# Nanobody mutations against a CATRA-associated small protein

The target is the CATRA-Associated Small Protein domain-containing protein from Lentzea.

Target sequence: MVTIDPELVRDVAEKIQWFVDGRRTPNVWQRFDSALTAVGAAHGANDAAAMEQVLYELELLSRRVAEKQGQESAEEPPPKVRDRANELVHTLLPDDEQDE

Starting nanobody, numbered sequentially along the chain: QVQLQESGGGSVQAGGSLTLSCAASGYTSSINAMGWFRQAPGKENEGVAAISRRYRTTTYADSVKGRFTISRDNAKDTVYLRMNSLKPEDTAIYYCASLRLPLLSSSSADYWGQGTQVTVSS

All structures and binding effects described here are computed predictions, not experimental observations.

1. What would you expect from mutating the binder's proline 102, a CDR3 residue resting against target Glu52, to phenylalanine? Expect weaker binding than the starting design. The model cannot place this candidate reliably, though losing proline's rigidity may unsettle the loop. The start remains the reference, the best design so far, on which each candidate is built.

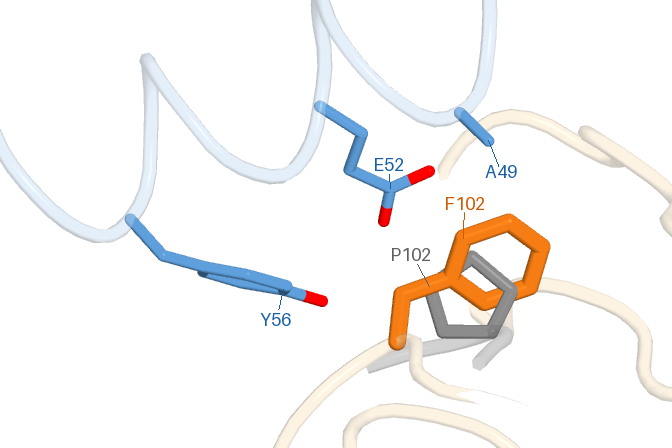
Proline 102 to phenylalanine, with the old side chain gray, the new one orange, and target Ala49, Glu52 and Tyr56 blue. In every panel, a dashed line is a polar contact in that particular model; the text follows the consensus of the predictions, so the two can differ.

2. Binder Asn32 in CDR1 has no steady partner, while Leu101 in CDR3 touches target Glu52, Gln53 and Tyr56. How would you describe the impact of asparagine 32 to leucine with leucine 101 to tyrosine? Strongly positive, by prediction, and this becomes the reference. Leu32 and Tyr101 both meet target Tyr56, and Tyr101 also touches Gln53. Elsewhere, binder Arg54 gains a salt bridge to target Glu59, while Arg100 and Leu103 reach target Tyr56 and Gln53, respectively. Better burial of the target's aromatic ring may explain the gain, but neither mutation can be credited alone.

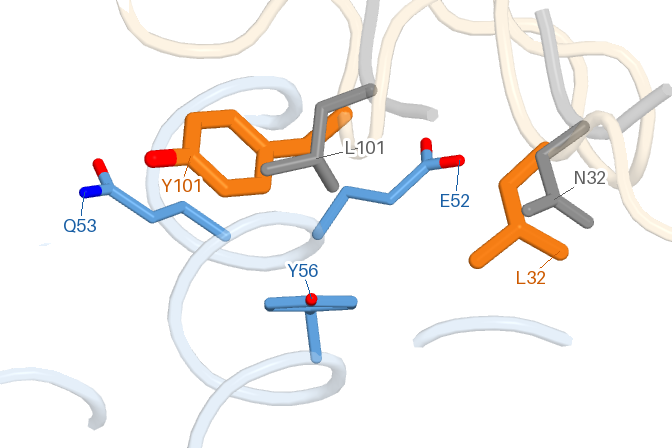
Leucine 101 to tyrosine and asparagine 32 to leucine, beside target Glu52, Gln53 and Tyr56.

3. If leucine 32, which lies against target Tyr56, were changed to valine, would the binder lose grip? Yes, its predicted grip loosens greatly. Val32 only grazes target Glu52. Binder Arg54 gains a salt bridge to target Asp11, while Arg56 loses its own to Asp5. Valine is hydrophobic too, but is probably too short to reach the ring.

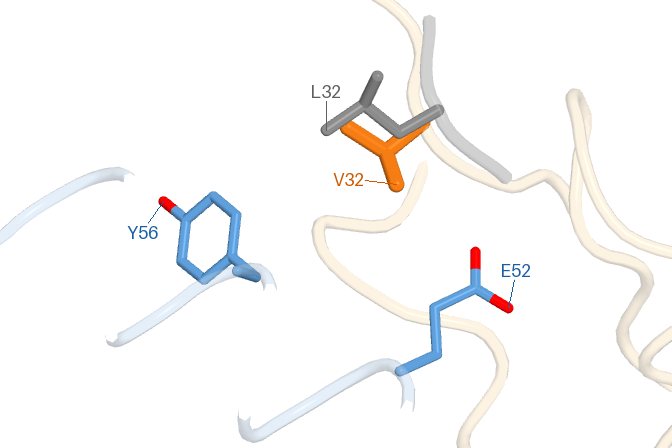
Leucine 32 to valine, near target Glu52 and Tyr56.

4. Binder Thr57 in CDR2 nestles against target Ala48 and Ala49 and hydrogen-bonds to Glu52. How does threonine 57 to arginine fare against the reference? It fares far worse in the prediction, with no dependable bound arrangement. A long, charged side chain probably fits poorly so close to the target's helix.

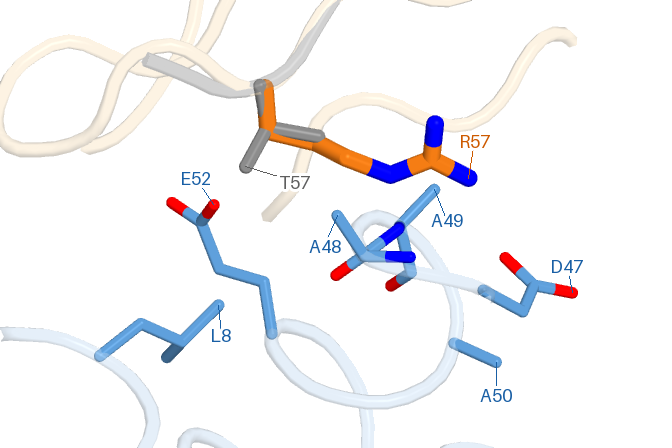
Threonine 57 to arginine, overlaid on the earlier pose near target Ala48, Ala49 and Glu52.

5. Binder Arg56 in CDR2 holds target Asp5 through packing, a salt bridge and a backbone hydrogen bond, while Tyr101 touches target Gln53 and Tyr56. What would you expect from arginine 56 to isoleucine with tyrosine 101 to methionine? Expect much weaker binding. The new contacts are uncertain, and losing either the charge or the aromatic ring could be responsible.

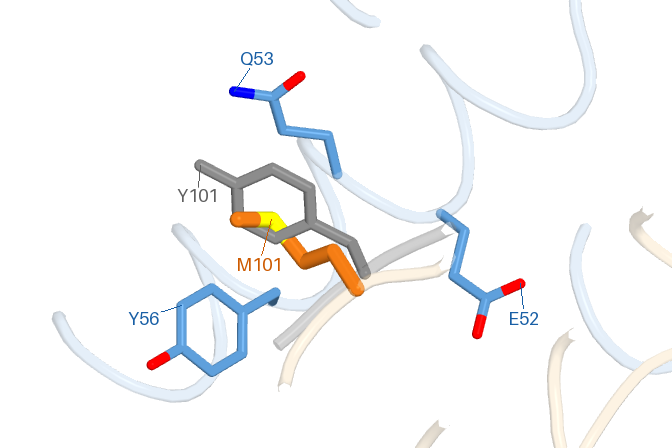
Tyrosine 101 to methionine, with target Glu52, Gln53 and Tyr56.

6. Binder Arg56 pairs with target Asp5, Thr57 meets Ala48, Ala49 and Glu52, and Tyr101 lies against Gln53 and Tyr56. What is the impact of arginine 56 to alanine, threonine 57 to phenylalanine and tyrosine 101 to leucine? Strongly negative, the model suggests, and no trustworthy pose emerges. Phenylalanine may crowd the target's alanines, though its effect cannot be separated from the others.

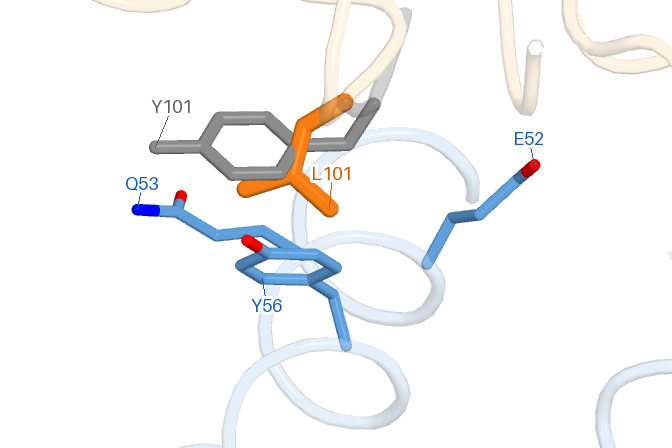
Tyrosine 101 to leucine, overlaid on the earlier pose beside target Glu52, Gln53 and Tyr56.

7. Would the binder lose grip with arginine 56 to lysine, at the contact with target Asp5, and threonine 57 to arginine, at the contact with Ala48, Ala49 and Glu52? Yes, its computed grip loosens sharply, and its placement is unclear. Lysine preserves the positive charge, so suspicion falls on Arg57, which is already unfavorable alone.

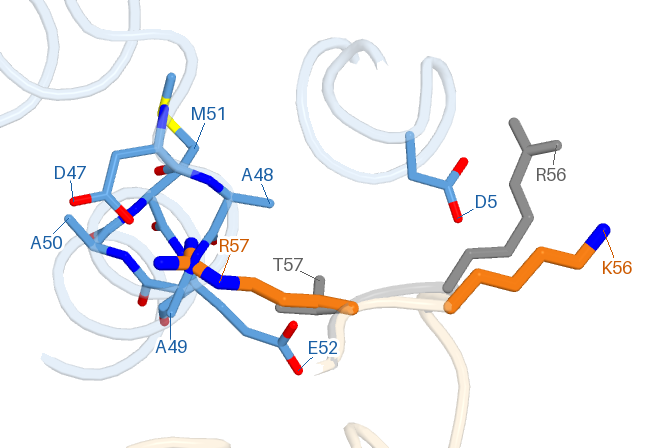
Threonine 57 to arginine and arginine 56 to lysine, overlaid on the earlier pose near target Asp5, Ala48, Ala49 and Glu52.

8. In the binder's CDR2, Arg54 pairs with target Glu59 and Arg56 with Asp5. Between them, Tyr55 sits among target Asp5, Glu7, Leu8, Asp11, Glu52 and Leu55, hydrogen-bonding to Asp11. How does a candidate with arginine 54 to lysine, tyrosine 55 to serine and arginine 56 to lysine fare? Far worse, by prediction, and without a reliable pose. The charges are retained, so the space left by the tyrosine ring is a plausible cause.

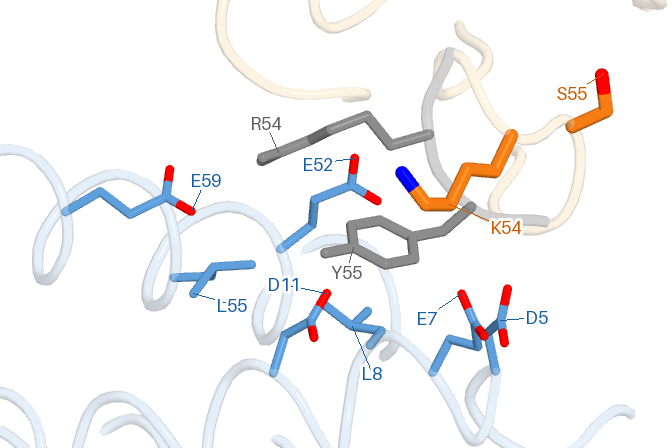
Tyrosine 55 to serine and arginine 54 to lysine, overlaid on the earlier pose near target Leu8, Asp11, Leu55 and Glu59.

9. Binder Arg54 pairs with target Glu59, Tyr55 fills the site by Leu8 and Asp11, and Leu103 in CDR3 touches Ala49 and Gln53. What would you expect from arginine 54 to lysine, tyrosine 55 to lysine and leucine 103 to valine? Expect much weaker binding. The model settles on no convincing complex. Despite the acidic surroundings, lysine may be a poor substitute for a flat ring bearing a hydroxyl, although the other mutations could contribute.

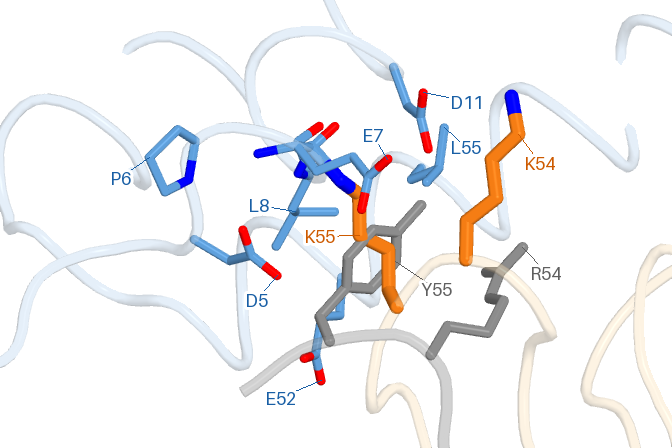
Tyrosine 55 to lysine and arginine 54 to lysine, with target Glu7, Leu8, Asp11 and Leu55.

10. How would you describe the impact of arginine 100 to asparagine, at a binder CDR3 position that leans on target Tyr56? Positive, according to the model, and the mutation is carried forward. Asn100 keeps that contact and adds a hydrogen bond to target Tyr56, while binder Tyr101 also reaches target Glu52. The short amide probably suits the tyrosine's polar edge better than arginine does.

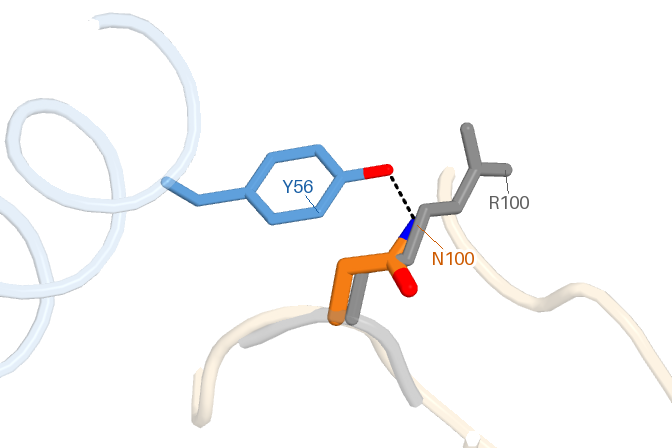
Arginine 100 to asparagine, beside target Tyr56.

11. Binder Ser52 in CDR2 hydrogen-bonds to target Glu52, Tyr55 occupies the site around Leu8 and Asp11, and Pro102 rests on Ala49 and Glu52. Would serine 52 to lysine, tyrosine 55 to isoleucine and proline 102 to valine cost the binder grip? Yes, a great deal of its predicted grip. No new contacts can be assigned with confidence. Lost hydrogen bonds, crowding by lysine or a looser CDR3 could each play a part.

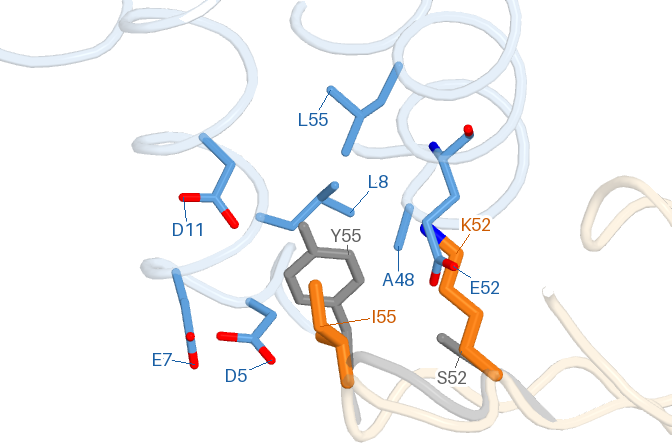
Tyrosine 55 to isoleucine and serine 52 to lysine, overlaid on the earlier pose near target Leu8, Asp11 and Glu52.

12. Binder Arg56 now makes only a backbone hydrogen bond with target Asp5, Leu103 touches target Ala49 and Gln53, and Ser105 in CDR3 has no steady partner. How does a candidate with arginine 56 to serine, leucine 103 to lysine and serine 105 to aspartate fare? It is predicted to fare better and becomes the reference. Ser56 keeps the backbone bond and adds another hydrogen bond to Asp5. Lys103 preserves leucine's packing and hydrogen-bonds to Gln53, while Asp105 makes no lasting contact. The added polar bonds may account for the gain, but no mutation is tested alone.

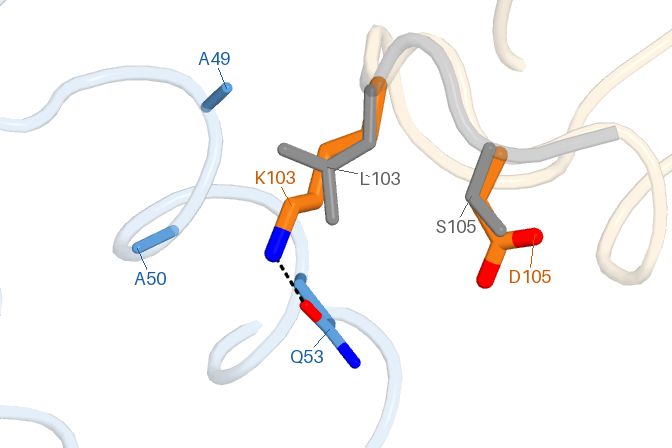
Leucine 103 to lysine and serine 105 to aspartate, with target Ala49, Ala50 and Gln53.

13. What would you expect from changing the binder's tyrosine 101, which lies against target Gln53 and Tyr56, to arginine? Expect much weaker binding. Arg101 still touches Gln53 but loses Tyr56. As the only mutation here, it suggests that packing between the aromatic rings matters.

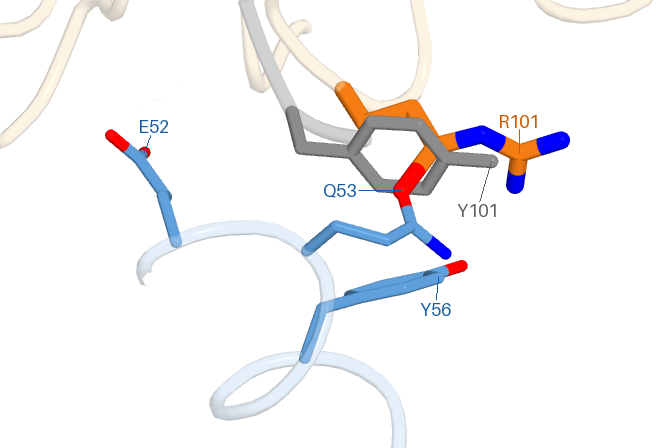
Tyrosine 101 to arginine, beside target Glu52, Gln53 and Tyr56.

14. Binder Tyr55 lies by target Leu8 and Leu55 and bonds to Asp11, while Pro102 meets Ala49 and Glu52. What is the impact of tyrosine 55 to leucine with proline 102 to lysine? Strongly negative in the prediction, which leaves the bound position unresolved. Leucine cannot supply tyrosine's hydrogen bond, and lysine may additionally disturb the loop's shape.

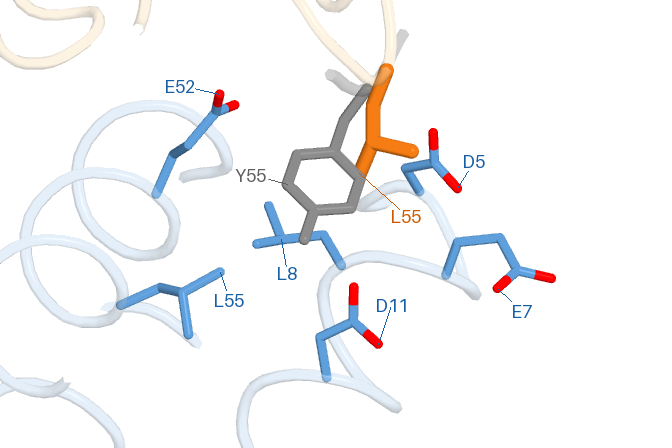
Tyrosine 55 to leucine, overlaid on the earlier pose near target Leu8, Asp11 and Leu55.

15. If threonine 57, which touches target Ala48 and Ala49 and hydrogen-bonds to Glu52, were changed to valine, would the binder lose grip? No, its predicted grip stays about the same, and the reference keeps threonine. Val57 still fits against the alanines but lacks the hydrogen bond. Binder Arg54 gains a salt bridge to target Glu52, and Ser56 loses a hydrogen bond to Asp5. Compact shape seems more important here than the hydroxyl, though the new bridge may compensate.

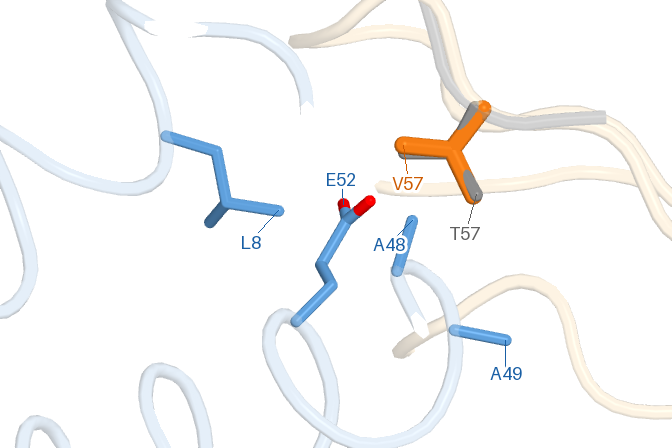
Threonine 57 to valine, with target Leu8, Ala48, Ala49 and Glu52.

16. Binder Tyr55 bonds to target Asp11, Thr57 meets Ala48, Ala49 and Glu52, and Tyr101 touches Gln53 and Tyr56. How does a candidate with tyrosine 55 to phenylalanine, threonine 57 to asparagine and tyrosine 101 to isoleucine fare? Far worse, as modelled, with no secure placement. Phenylalanine keeps the ring but drops the hydroxyl. That may matter, but so may the altered shapes at the other positions.

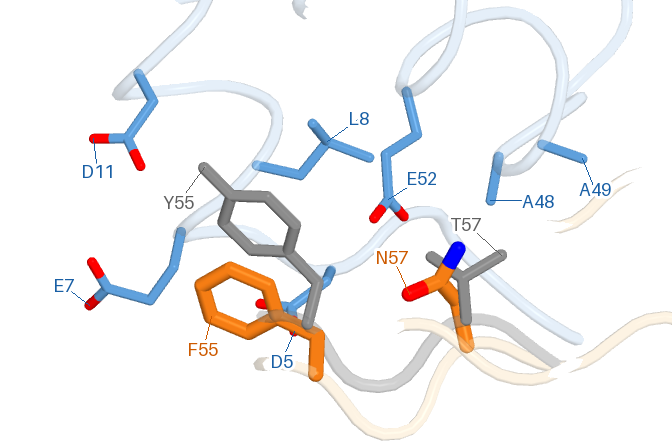
Tyrosine 55 to phenylalanine and threonine 57 to asparagine, overlaid on the earlier pose near target Asp11, Ala48, Ala49 and Glu52.

17. Binder Asn100 hydrogen-bonds to target Tyr56, Tyr101 touches Gln53 and Tyr56, and Pro102 rests on Ala49 and Glu52. What would you expect from asparagine 100 to arginine, tyrosine 101 to leucine and proline 102 to phenylalanine? Expect much weaker binding. Arg100 only brushes Tyr56, and Leu101 keeps Tyr56 but loses Gln53. Phe102 adds Tyr56 to proline's contacts, yet binder Lys103 loses its contact with Ala49 and its bond to Gln53. The changes probably shift CDR3 at a cost the added ring cannot repay.

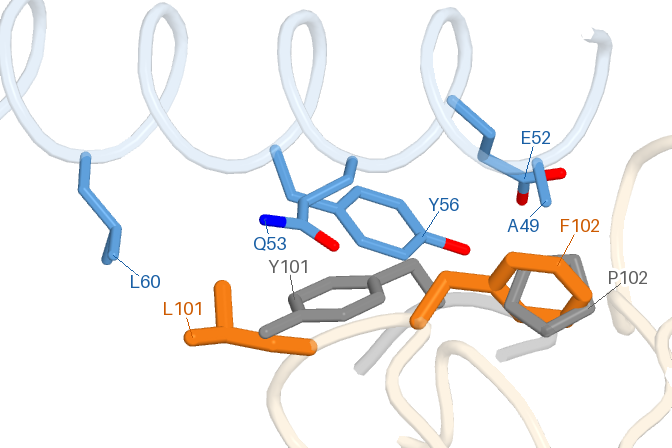
Proline 102 to phenylalanine and tyrosine 101 to leucine, with target Ala49, Glu52, Gln53 and Tyr56.

18. Binder Ser52, Tyr55 and Lys103 hydrogen-bond to target Glu52, Asp11 and Gln53, respectively. How would you describe the impact of serine 52 to asparagine, tyrosine 55 to asparagine and lysine 103 to phenylalanine? Strongly negative, by prediction, and the pose is too uncertain to interpret. Asparagine probably cannot fill the tyrosine's space, and phenylalanine has no polar group to offer Gln53.

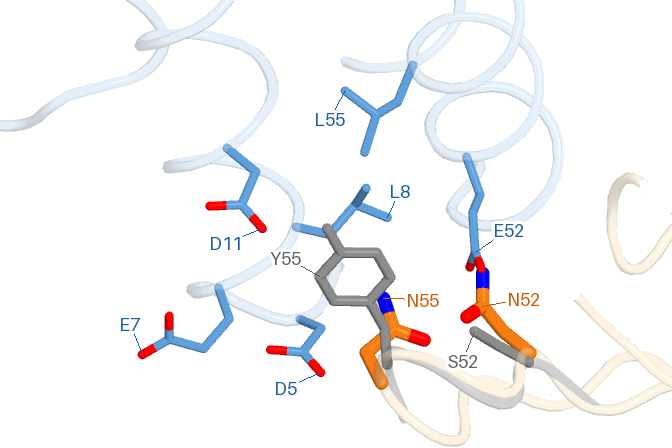
Tyrosine 55 to asparagine and serine 52 to asparagine, overlaid on the earlier pose near target Leu8, Asp11 and Glu52.

19. Binder Tyr55 sits by target Leu8, Asp11 and Leu55, and Lys103 lies along Ala49 and Gln53. Would tyrosine 55 to methionine with lysine 103 to arginine loosen the binder's grip? Yes, its modelled grip loosens greatly, and no clear binding position remains. Arginine conserves the charge, making the lost ring and hydroxyl the likelier cause.

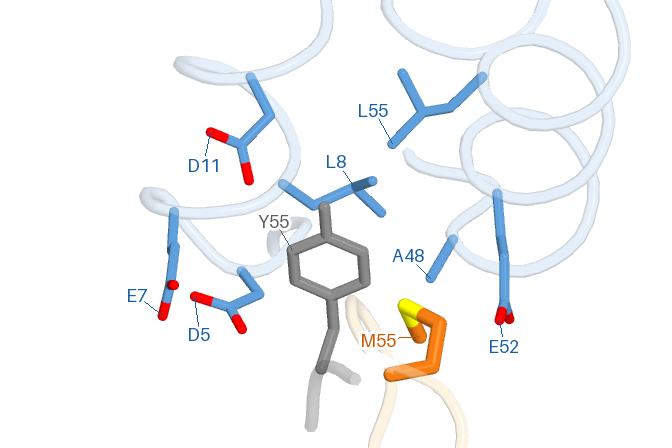
Tyrosine 55 to methionine, with target Leu8, Asp11, Glu52 and Leu55.

The best design overall is candidate 12, which has a confidently modelled interface and is predicted to bind far better than the start. It carries asparagine 32 to leucine, arginine 56 to serine, arginine 100 to asparagine, leucine 101 to tyrosine, leucine 103 to lysine and serine 105 to aspartate.

Final sequence: QVQLQESGGGSVQAGGSLTLSCAASGYTSSILAMGWFRQAPGKENEGVAAISRRYSTTTYADSVKGRFTISRDNAKDTVYLRMNSLKPEDTAIYYCASLNYPKLDSSSADYWGQGTQVTVSS

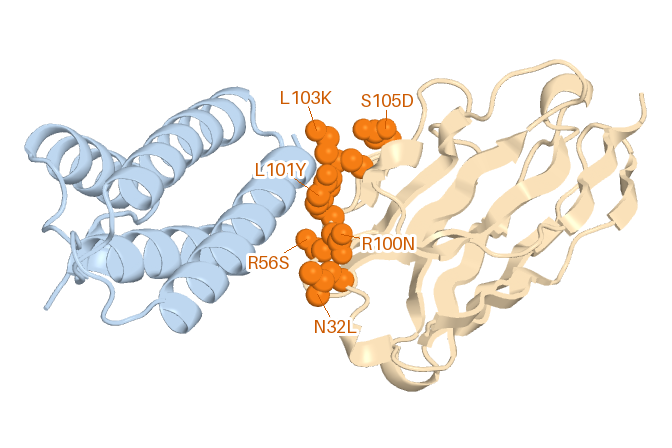
The final complex, with the target pale blue, the binder pale orange and side chains that differ from the start as orange spheres.

What does this target want from a binder? The predictions favor surrounding target Tyr56 with a hydrophobic side chain of leucine's reach at binder position 32, a short hydrogen-bonding amide at 100 and an aromatic ring at 101. Next to these, they favor proline at 102 against target Ala49 and Glu52. Lysine at 103, which both packs and bonds to target Gln53, is favored as part of a combined change.

In CDR2, the predictions favor keeping Tyr55, with its ring against target Leu8 and Leu55 and its hydrogen bond to Asp11. Every candidate replacing it is predicted to be far worse, although all carry other mutations too. Around it, the best design uses small polar residues at 52 and 56 for target Glu52 and Asp5, and arginine at 54 for target Glu59. Position 57 suits a compact threonine or valine.

The predictions argue against bulk at binder positions 57 and 102, shortening Leu32, and giving up either interface tyrosine. Although the site is acidic, they favor close fit and well-placed hydrogen bonds over simply adding positive charge.